Binder design against a Solanum CXE carboxylesterase

The target is a CXE carboxylesterase from Solanum, represented by this sequence: MDLTNPESSQVIYDVPIFFKVYKNGLIERYRKHDFAPPSNNSVTGVRSKDIVIVPENNVTVRLYLPKITQNDQKFPLLVYFHGGGFVIESAFSTYYDSYLHSVAAETNVIAVSIEYRLAPEHKIPACYDDSWAVMKWVSQGSEPWLKSYADFSRVFLSGK

The starting design is a 75-residue minibinder: MSEQFKRFLRAFRAAVEEYAREGGDPKHVEALERIIDEAENMIDFLRRMDAAMDSTDDEAFKQRVKQMLYQIFMQ

In silico complex, binder last:
């Protein structure tokens, strides 16, 4: 894309509060999220890490593991779909990262937060496909934290 | 069987009933109802669903199932 070309920088759609679409296909979202990296929180003992589930589409999850306090400990598993109406928000925003960190710390669950593809760059049903890909990946249960610490008889899926 | 999983199964059955009323293929409806009746927990449900979707080339059906699941969790 060549942003020095005046025609390529022309806005062709403006969806206030959400995003603009430029003539060259660039999409610029109005709301800039502050983003949080994965972390090991020394106060709560919760650890998080990112795993790419579908590399070709960069479909990614953030896993949250509560503090291990017992030998052979197993936790319920929560698979979480962030809100934003398919067009905004991110699993990596400070808001959702903080929320799921708190859920893991306070309820002692492993959390799996899905970064699904957003419209308008990726029209529906991309988000449905990405969500299913992550659900299928969870059901395989082979990821080391899931394999070691998840109680697969207590898996919950939730959104917003 | 957990109360949360029972709640999920009730929501999924309602979605299957809607699919049937809209003219969904009776074979697919029967397969989905069998999953509802037999699944022991969420992981078992997902594994049975994966097998059911892998057993058919009906892409419209598979896409509808993905939509149904996504919509249940986002409500």
């Amino acid at each position: 894309m060549d942003l020095t070309n005046p025609e390529s920088s022309q806005v062709i759609y403006d969806v206030p509060i959400f995003f603009k679409v430029y003539k060259n296909g660039l999409i610029e979202r109005y709301r800039k999220h502050d983003f949080a990296p994965p972390s090991n929180n020394s106060v709560t003992g919760v650890r998080s890490k990112d795993i790419v589930i579908v590399p070709e589409n960069n479909v990614t999850v953030r896993l949250y593991l509560p503090k291990i306090t017992q030998n052979d400990q197993k936790f319920p598993l929560l698979v979480y779909f962030h809100g934003g109406g398919f067009v905004i928000e991110s699993a990596f925003s400070t808001y959702y990262d903080s929320y799921l960190h708190s859920v893991a710390a306070e309820t002692n669950v492993i959390a799996v937060s899905i970064e699904y593809r957003l419209a308008p760059e990726h029209k529906i049903p991309a988000c449905y496909d990405d969500s299913w890909a992550v659900m299928k990946w969870v059901s395989q249960g082979s990821e080391p934290w899931l394999k070691s610490y998840a109680d697969f008889s207590r898996v919950f899926l939730s959104g917003k | 069987m957990s109360e949360q999983f029972k709640r999920f199964l009730r929501a999924f059955r309602a979605a299957v009933e809607e699919y049937a009323r809209e003219g969904g293929d009776p074979k697919h409806v029967e397969a989905l109802e069998r999953i509802i009746d037999e699944a022991e927990n969420m992981i078992d449900f997902l594994r049975r669903m994966d097998a059911a979707m892998d057993s058919t080339d009906d892409e419209a059906f598979k896409q509808r199932v993905k939509q149904m699941l996504y919509q249940i969790f986002m409500q």

All structures and outcomes here come from computation, so stronger and weaker describe a predicted interface, not a measured affinity.

1. The first candidate makes two replacements near the binder's C-terminus, Q71F and Q75Y. Gln71, in the fourth helix, only grazes the target's Tyr128, and Gln75 has no persistent contact with the target. The modelled interaction is essentially unchanged, and the starting design remains the running best. Phe71 does settle against Tyr128, while Tyr75 still finds no steady partner. Extra aromatic surface at this edge of the interface seems to add little.

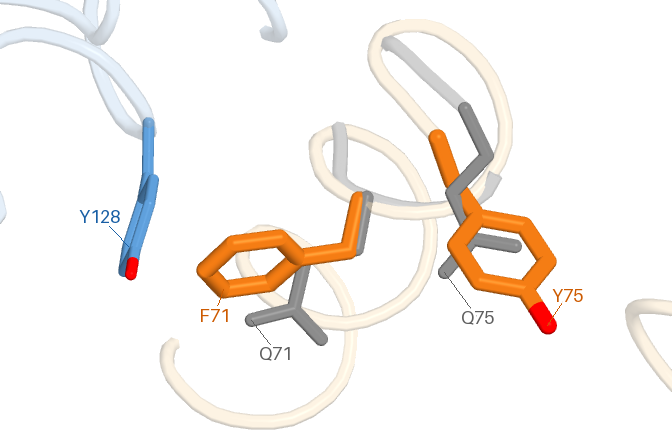
Q71F and Q75Y are shown with the target's Tyr128, with old side chains in gray, new ones in orange and target residues in blue. Throughout, dashed lines are the polar contacts of just the one model drawn; the text goes by what most predictions agree on, which may be fewer bonds.

2. M42K changes a methionine in the binder's third helix that lies against Val155 and Leu157 on a target strand. The calculation disfavors it, and it is dropped. Lys42 keeps the contact with Leu157 and hydrogen-bonds to the backbone of Val155. However, the binder's Ile43 loses the target's Val138, and the backbone hydrogen bond from the binder's Phe73 to the target's Gly159 disappears. A charged side chain probably suits this nonpolar patch poorly enough to disturb the fit farther along.

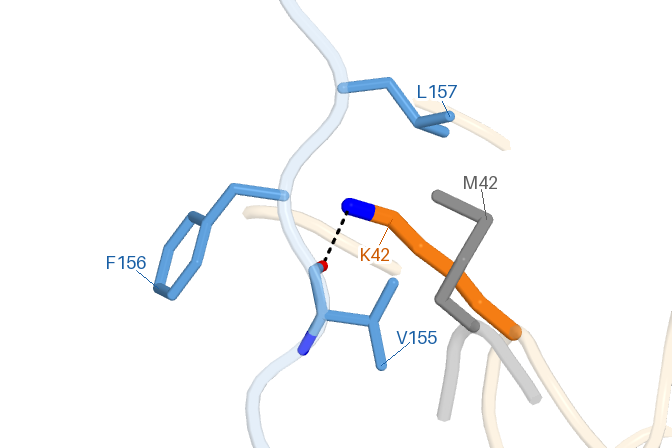
M42K is shown beside the target's Val155, Phe156 and Leu157.

3. N41V alters the loop residue just before that methionine, where the binder's Asn41 brushes the target's Phe152 and Ser153. This candidate underperforms badly in silico and is set aside. The calculation can no longer place the binder reliably, which such light contacts do not explain. Asparagine often caps the start of a helix and valine does so poorly, so the cost may lie in the binder's own structure.

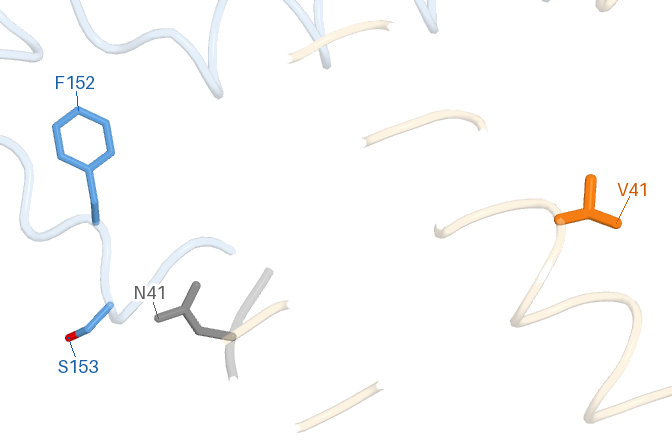
N41V is overlaid on the earlier design's pose, near the target's Phe152 and Ser153.

4. Next come R47E and M74L together. The binder's Arg47, in the third helix, hydrogen-bonds to the backbone of the target's Ser139, and its Met74, in the fourth, rests on the target's Phe81. The modelled interaction gets much weaker, and neither replacement is kept. There is no trustworthy pose to inspect. Reversing the charge at 47 could be responsible, as could putting a branched, less adaptable side chain at 74, but the pair cannot be separated.

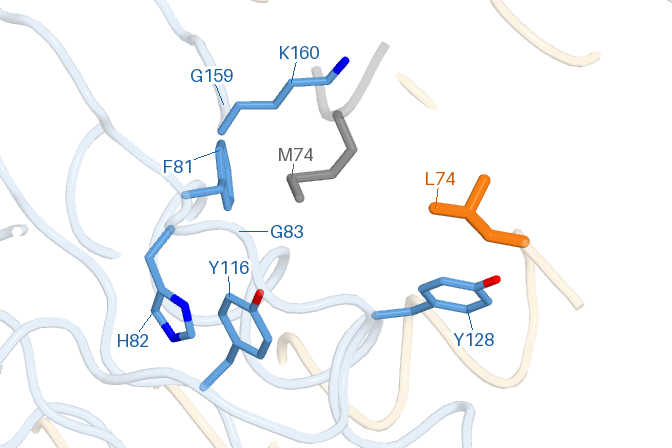
M74L is superimposed on the earlier design's pose, with target residues including Phe81, Tyr116 and Tyr128.

5. M49Q replaces a third-helix methionine that leans on the target's Trp132. The candidate is strongly disfavored by the calculation, so the starting design still stands. Again the binder has no well-defined position on the target. Glutamine is about as long as methionine but ends in a polar amide, which suggests that nonpolar character matters here, whether for covering the indole ring or for holding the binder's helices together.

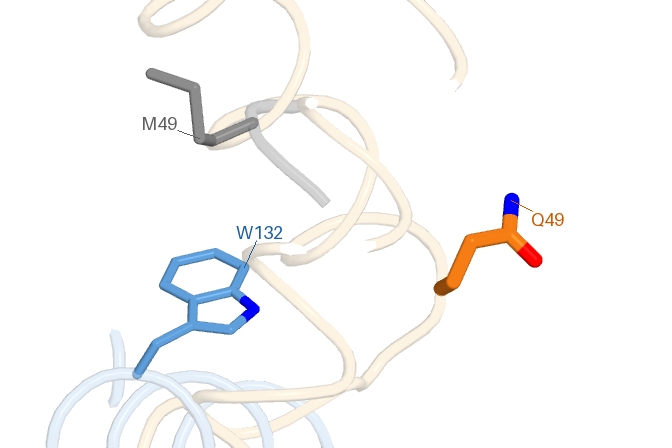
M49Q is laid onto the earlier design's pose beside the target's Trp132.

6. This candidate combines R47Y and F73M. The binder's Arg47 bonds to the target's Ser139 backbone, while its Phe73, in the fourth helix, sits among the target's Phe81, Met135 and Leu157 and makes the backbone hydrogen bond to Gly159. In silico the pair underperforms the running best and is discarded. Tyr47 still bonds to Ser139, and Met73 retains everything except the Met135 contact. With so much preserved, the contacts say little about the cause, and either replacement could carry the cost.

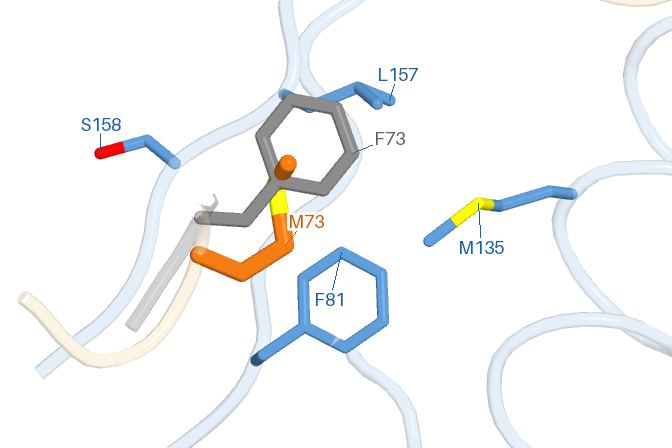
F73M is shown with the target's Phe81, Met135, Leu157 and Ser158.

7. M42V returns to the binder methionine lying on the target's Val155 and Leu157. The modelled interaction holds about level, so Met42 stays. Valine reaches the same partners despite being shorter. Taken with the lysine result, this suggests that position 42 needs a nonpolar side chain more than a long one.

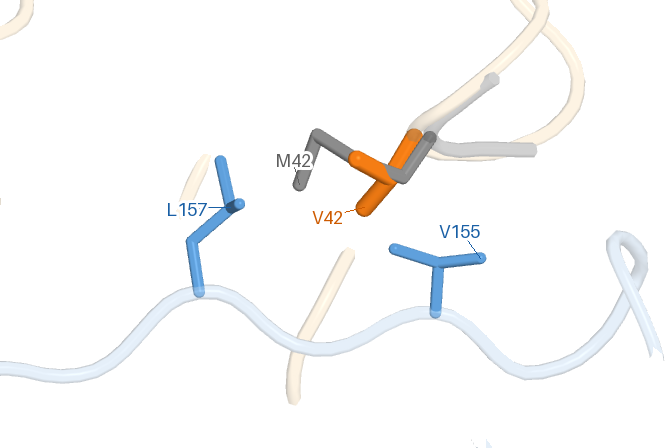
M42V is shown against the target's Val155 and Leu157.

8. S2D puts a negative charge near the binder's N-terminus, where Ser2 makes only glancing contact with the target's Phe156. The calculation has no real preference, and the running best is unchanged. Asp2 is just as marginal a neighbor of Phe156, so the position probably contributes little to the interface.

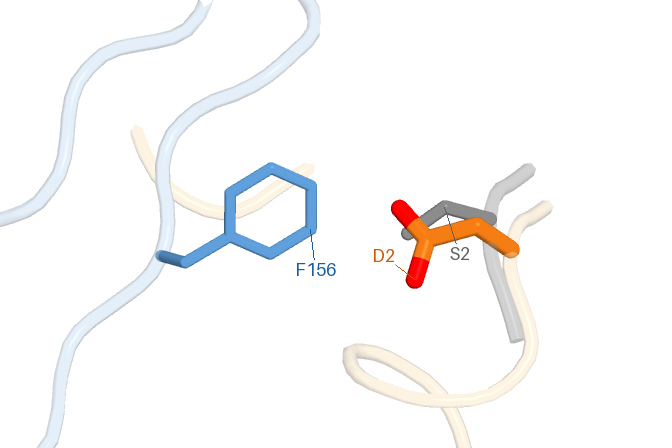
S2D is shown near the target's Phe156.

9. Q63M changes a residue in the binder's fourth helix that touches the target's Pro125 and hydrogen-bonds to its Asp129. The modelled interaction gets stronger, and this candidate becomes the running best. Met63 gives up the hydrogen bond, keeps Pro125 and adds contact with Tyr128. A flexible nonpolar side chain fits well against proline and tyrosine rings, and that packing probably outweighs the lost polar bond. Asp129 also still has a partner in the binder's Lys66.

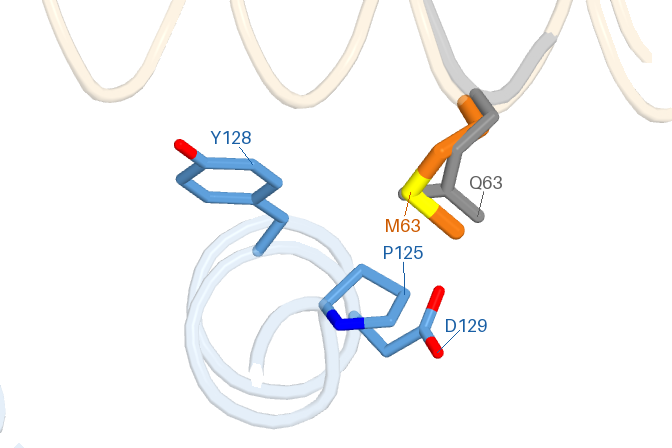
Q63M is shown with the target's Pro125, Tyr128 and Asp129.

10. With Met63 now in place, Q4M and L46A are tried together. The binder's Gln4, in the first helix, lies on the target's Phe156, and its Leu46, in the third, meets the target's Met135 and Ser139. The result is a far weaker modelled interaction, and both are rejected. Met4 keeps the Phe156 contact, but Ala46 only skims Trp132, Met135 and Ser139 on the target helix, and the binder's backbone bond to Gly159 is lost. A gap left by the leucine is a plausible cause, although Q4M cannot be cleared.

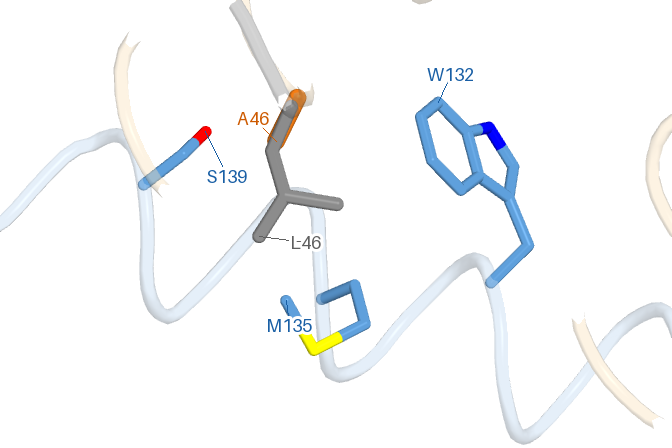
L46A is shown facing the target's Trp132, Met135 and Ser139.

11. D50Y replaces a third-helix aspartate that contacts the target's Trp132 and Lys136 and forms a salt bridge with the lysine. It falls well short of the running best in silico and is not kept. Tyr50 touches Trp132, Met135 and Lys136 and hydrogen-bonds to the backbone of the latter two, but the salt bridge is gone. Elsewhere the binder's Tyr70 gains the target's Ser131, while its Ile43, Leu46 and Lys66 lose Val138, Ser139 and Tyr128, respectively. The bulky, uncharged ring probably makes its own contacts at the expense of the surrounding fit.

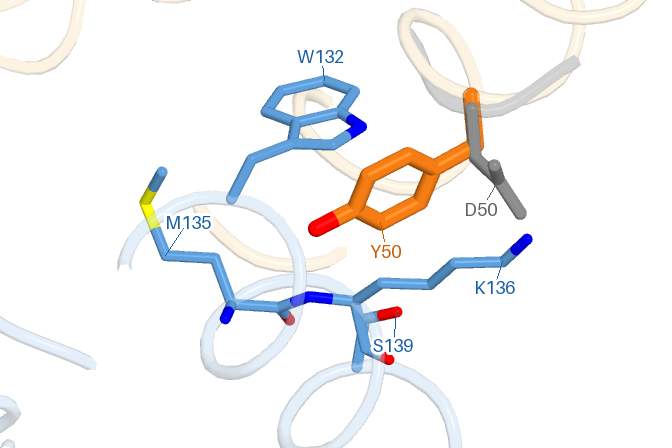
D50Y is shown with the target's Trp132, Met135, Lys136 and Ser139.

12. K66S shortens a fourth-helix lysine that, in the running best, runs along the target's Tyr128 and Trp132 and forms a salt bridge with Asp129. The calculation heavily disfavors the replacement, and Lys66 stays. No reliable pose emerges. Lysine offers a hydrocarbon stem to the aromatic rings and a charged tip to the carboxylate, and serine presumably can do neither job.

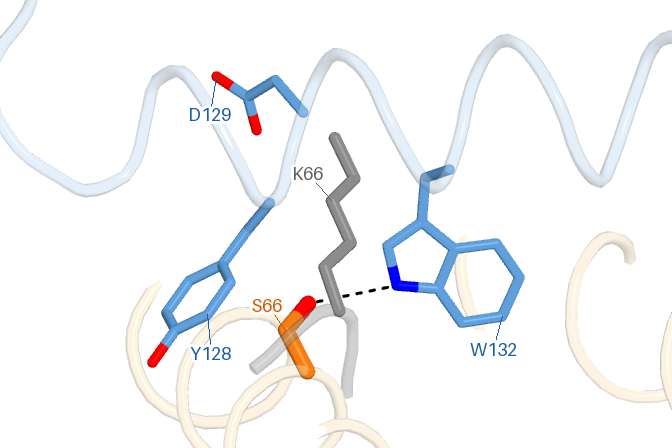
K66S is shown with the target's Tyr128, Asp129 and Trp132.

13. M74W enlarges the binder residue resting on the target's Phe81. Here the modelled interaction gets weaker, and the methionine is retained. Trp74 leaves Phe81 and lies instead against the target's His82, Gly83, Gly85 and Tyr116, while the binder's Tyr70 picks up Ser131. The indole may be too large for the methionine's site, and the glycine-rich loop it moves to seems a poor substitute for the phenylalanine ring.

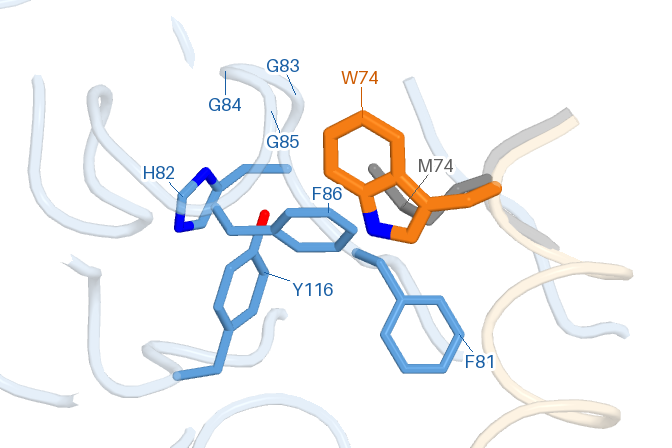
M74W is shown with the target's Phe81 to Phe86 segment and Tyr116.

14. Y70T and F73W shrink one fourth-helix aromatic and enlarge another. The binder's Tyr70 contacts the target's Phe86, Cys127 and Tyr128, and its Phe73 contacts Phe81, Met135 and Leu157, with the backbone bond to Gly159. The candidate performs about as well as the running best in silico and does not displace it. Thr70 touches Phe86, Tyr128 and Ser131, and Trp73 keeps the phenylalanine's nonpolar partners but loses the backbone bond. The binder's Leu46 and Met74 gain the target's Trp132 and Phe86, respectively, while its Ile43 loses Val138. This region seems able to repack, with gains and losses perhaps cancelling.

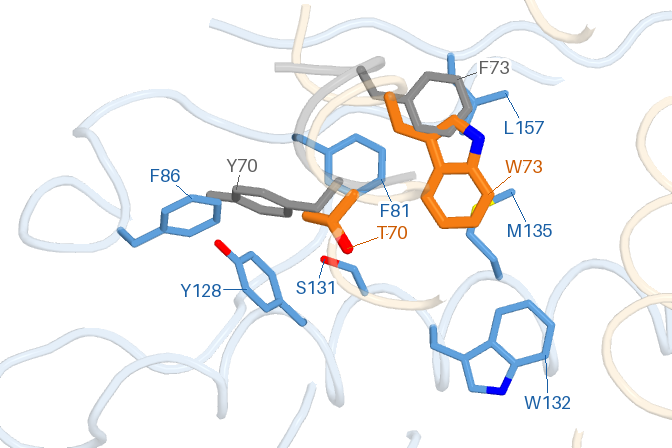
Y70T and F73W are shown among target residues including Phe81, Phe86, Tyr128, Met135 and Leu157.

15. Q4M appears again, now with L69F. The binder's Gln4 lies on the target's Phe156, and its Leu69, in the fourth helix, sits against the target's Trp132 and Met135. The pair is sharply disfavored by the calculation and goes no further. Met4 stays on Phe156, and Phe69 extends its reach to Leu157. The binder's Leu46 trades Ser139 for Trp132 and its Met74 gains Phe86, but its Asp50 loses Trp132 and the backbone bond to Gly159 breaks. Crowding by the phenylalanine could account for this reshuffling. Still, both candidates containing Q4M fare very poorly, so that replacement may contribute too.

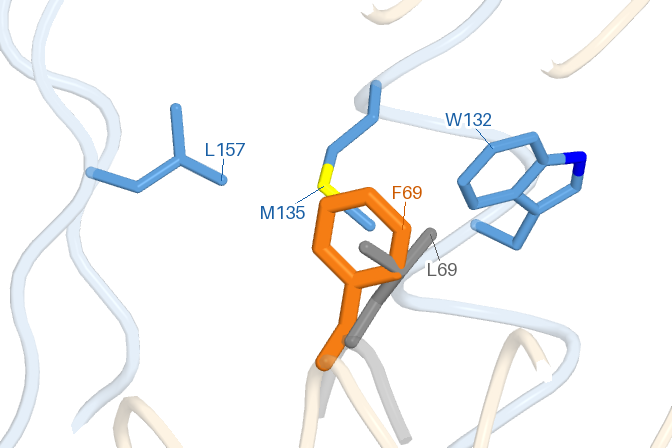
L69F is shown with the target's Trp132, Met135 and Leu157.

16. D50E and F73A are made together. The binder's Asp50 touches the target's Trp132 and forms the salt bridge with Lys136, and its Phe73 contacts Phe81, Met135 and Leu157 while bonding to the Gly159 backbone. This candidate outperforms the running best in silico and takes its place, carrying Met63 along. Glu50 still lies against Trp132 and Lys136, though without the salt bridge, and Ala73 keeps only Phe81 and the backbone bond. The gains appear elsewhere: the binder's Tyr70 now lies against and hydrogen-bonds to the target's Tyr116, and its Asn41 settles onto Ser153. Removing the ring may let the binder seat differently, but neither replacement is tested alone, so the credit belongs to the pair.

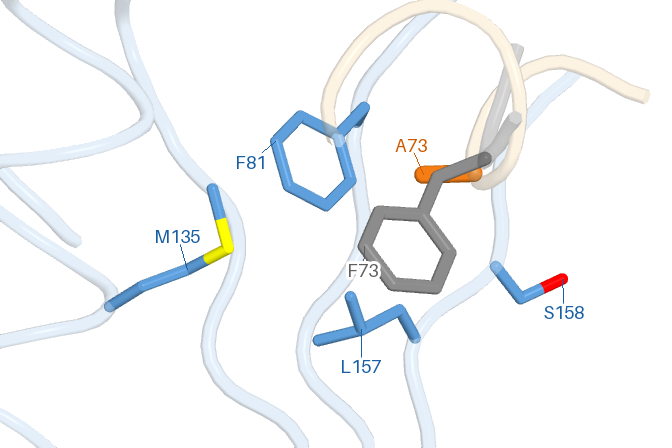
F73A is shown with the target's Phe81, Met135, Leu157 and Ser158.

17. K66Y, made on this new running best, replaces the binder lysine that lies along the target's Tyr128 and Trp132 and pairs with Asp129. The modelled interaction becomes much weaker, and the lysine is kept. Tyr66 contacts Tyr128 and Met135 but has neither Trp132 nor the salt bridge. The binder's Leu46 and Met74 gain the target's Trp132 and Lys160, while its Ile43 loses Val138, Leu69 loses Met135, and Tyr70 loses the hydrogen bond to Tyr116. Since both a small polar residue and a large aromatic one do badly here, lysine's combination of reach and positive charge probably matters.

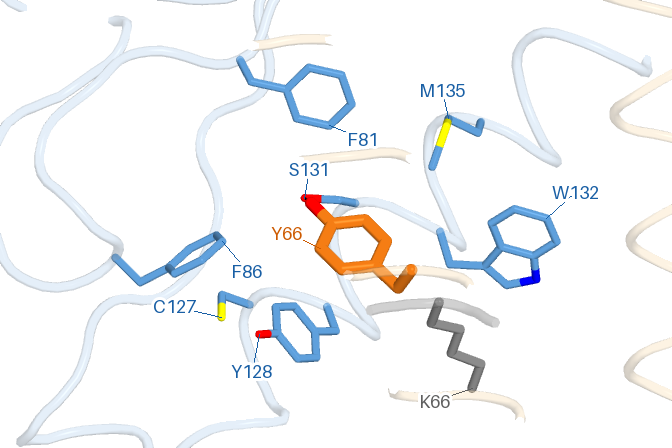
K66Y is shown among target residues including Tyr128, Trp132 and Met135.

The overall best is candidate 16, which carries D50E, Q63M and F73A. Its interface is confidently modelled, and the calculation favors it over the starting design.

Its sequence is: MSEQFKRFLRAFRAAVEEYAREGGDPKHVEALERIIDEAENMIDFLRRMEAAMDSTDDEAFKMRVKQMLYQIAMQ

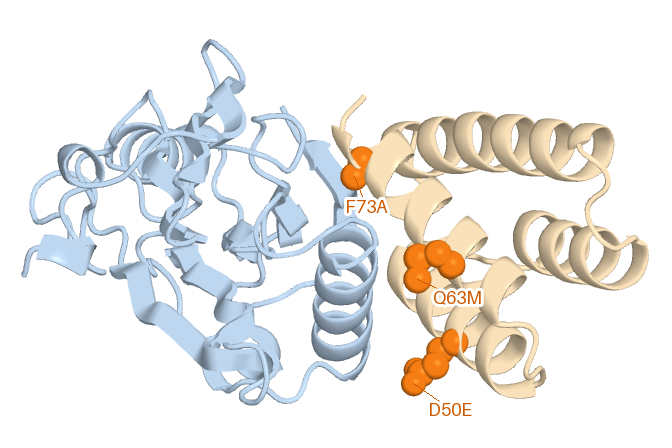
The final complex has the target in pale blue, the binder in pale orange, and side chains that differ from the start as orange spheres.

For this target, the predictions favor a binder whose third and fourth helices cover the helical face bearing Tyr128, Trp132 and Met135 and reach the strands at Phe81 and Val155 to Gly159. They favor moderately sized nonpolar side chains across that surface: methionine or valine at binder position 42, methionine at 49 against Trp132, at 63 against Pro125 and Tyr128, and at 74 against Phe81. The best design also keeps Ile43, Leu46 and Leu69, although the first is never varied and the leucines change only alongside Q4M.

Among the binder's polar residues, the calculation most clearly favors Lys66, paired with the target's Asp129, and Asn41, possibly for structural reasons. Arg47 is also retained, on evidence from paired replacements only. Glutamate at 50 and alanine at 73 are favored together, in a model where the binder's Tyr70 bonds to the target's Tyr116, so neither a salt bridge to Lys136 nor a ring at 73 appears essential.

The predictions disfavor lysine at binder position 42, glutamine at 49, loss of Asn41 or Lys66, and bulky aromatics at 50 or 74, whose new contacts come with the loss of existing ones. The peripheral replacements tried at 2, 71 and 75 bring no predicted gain.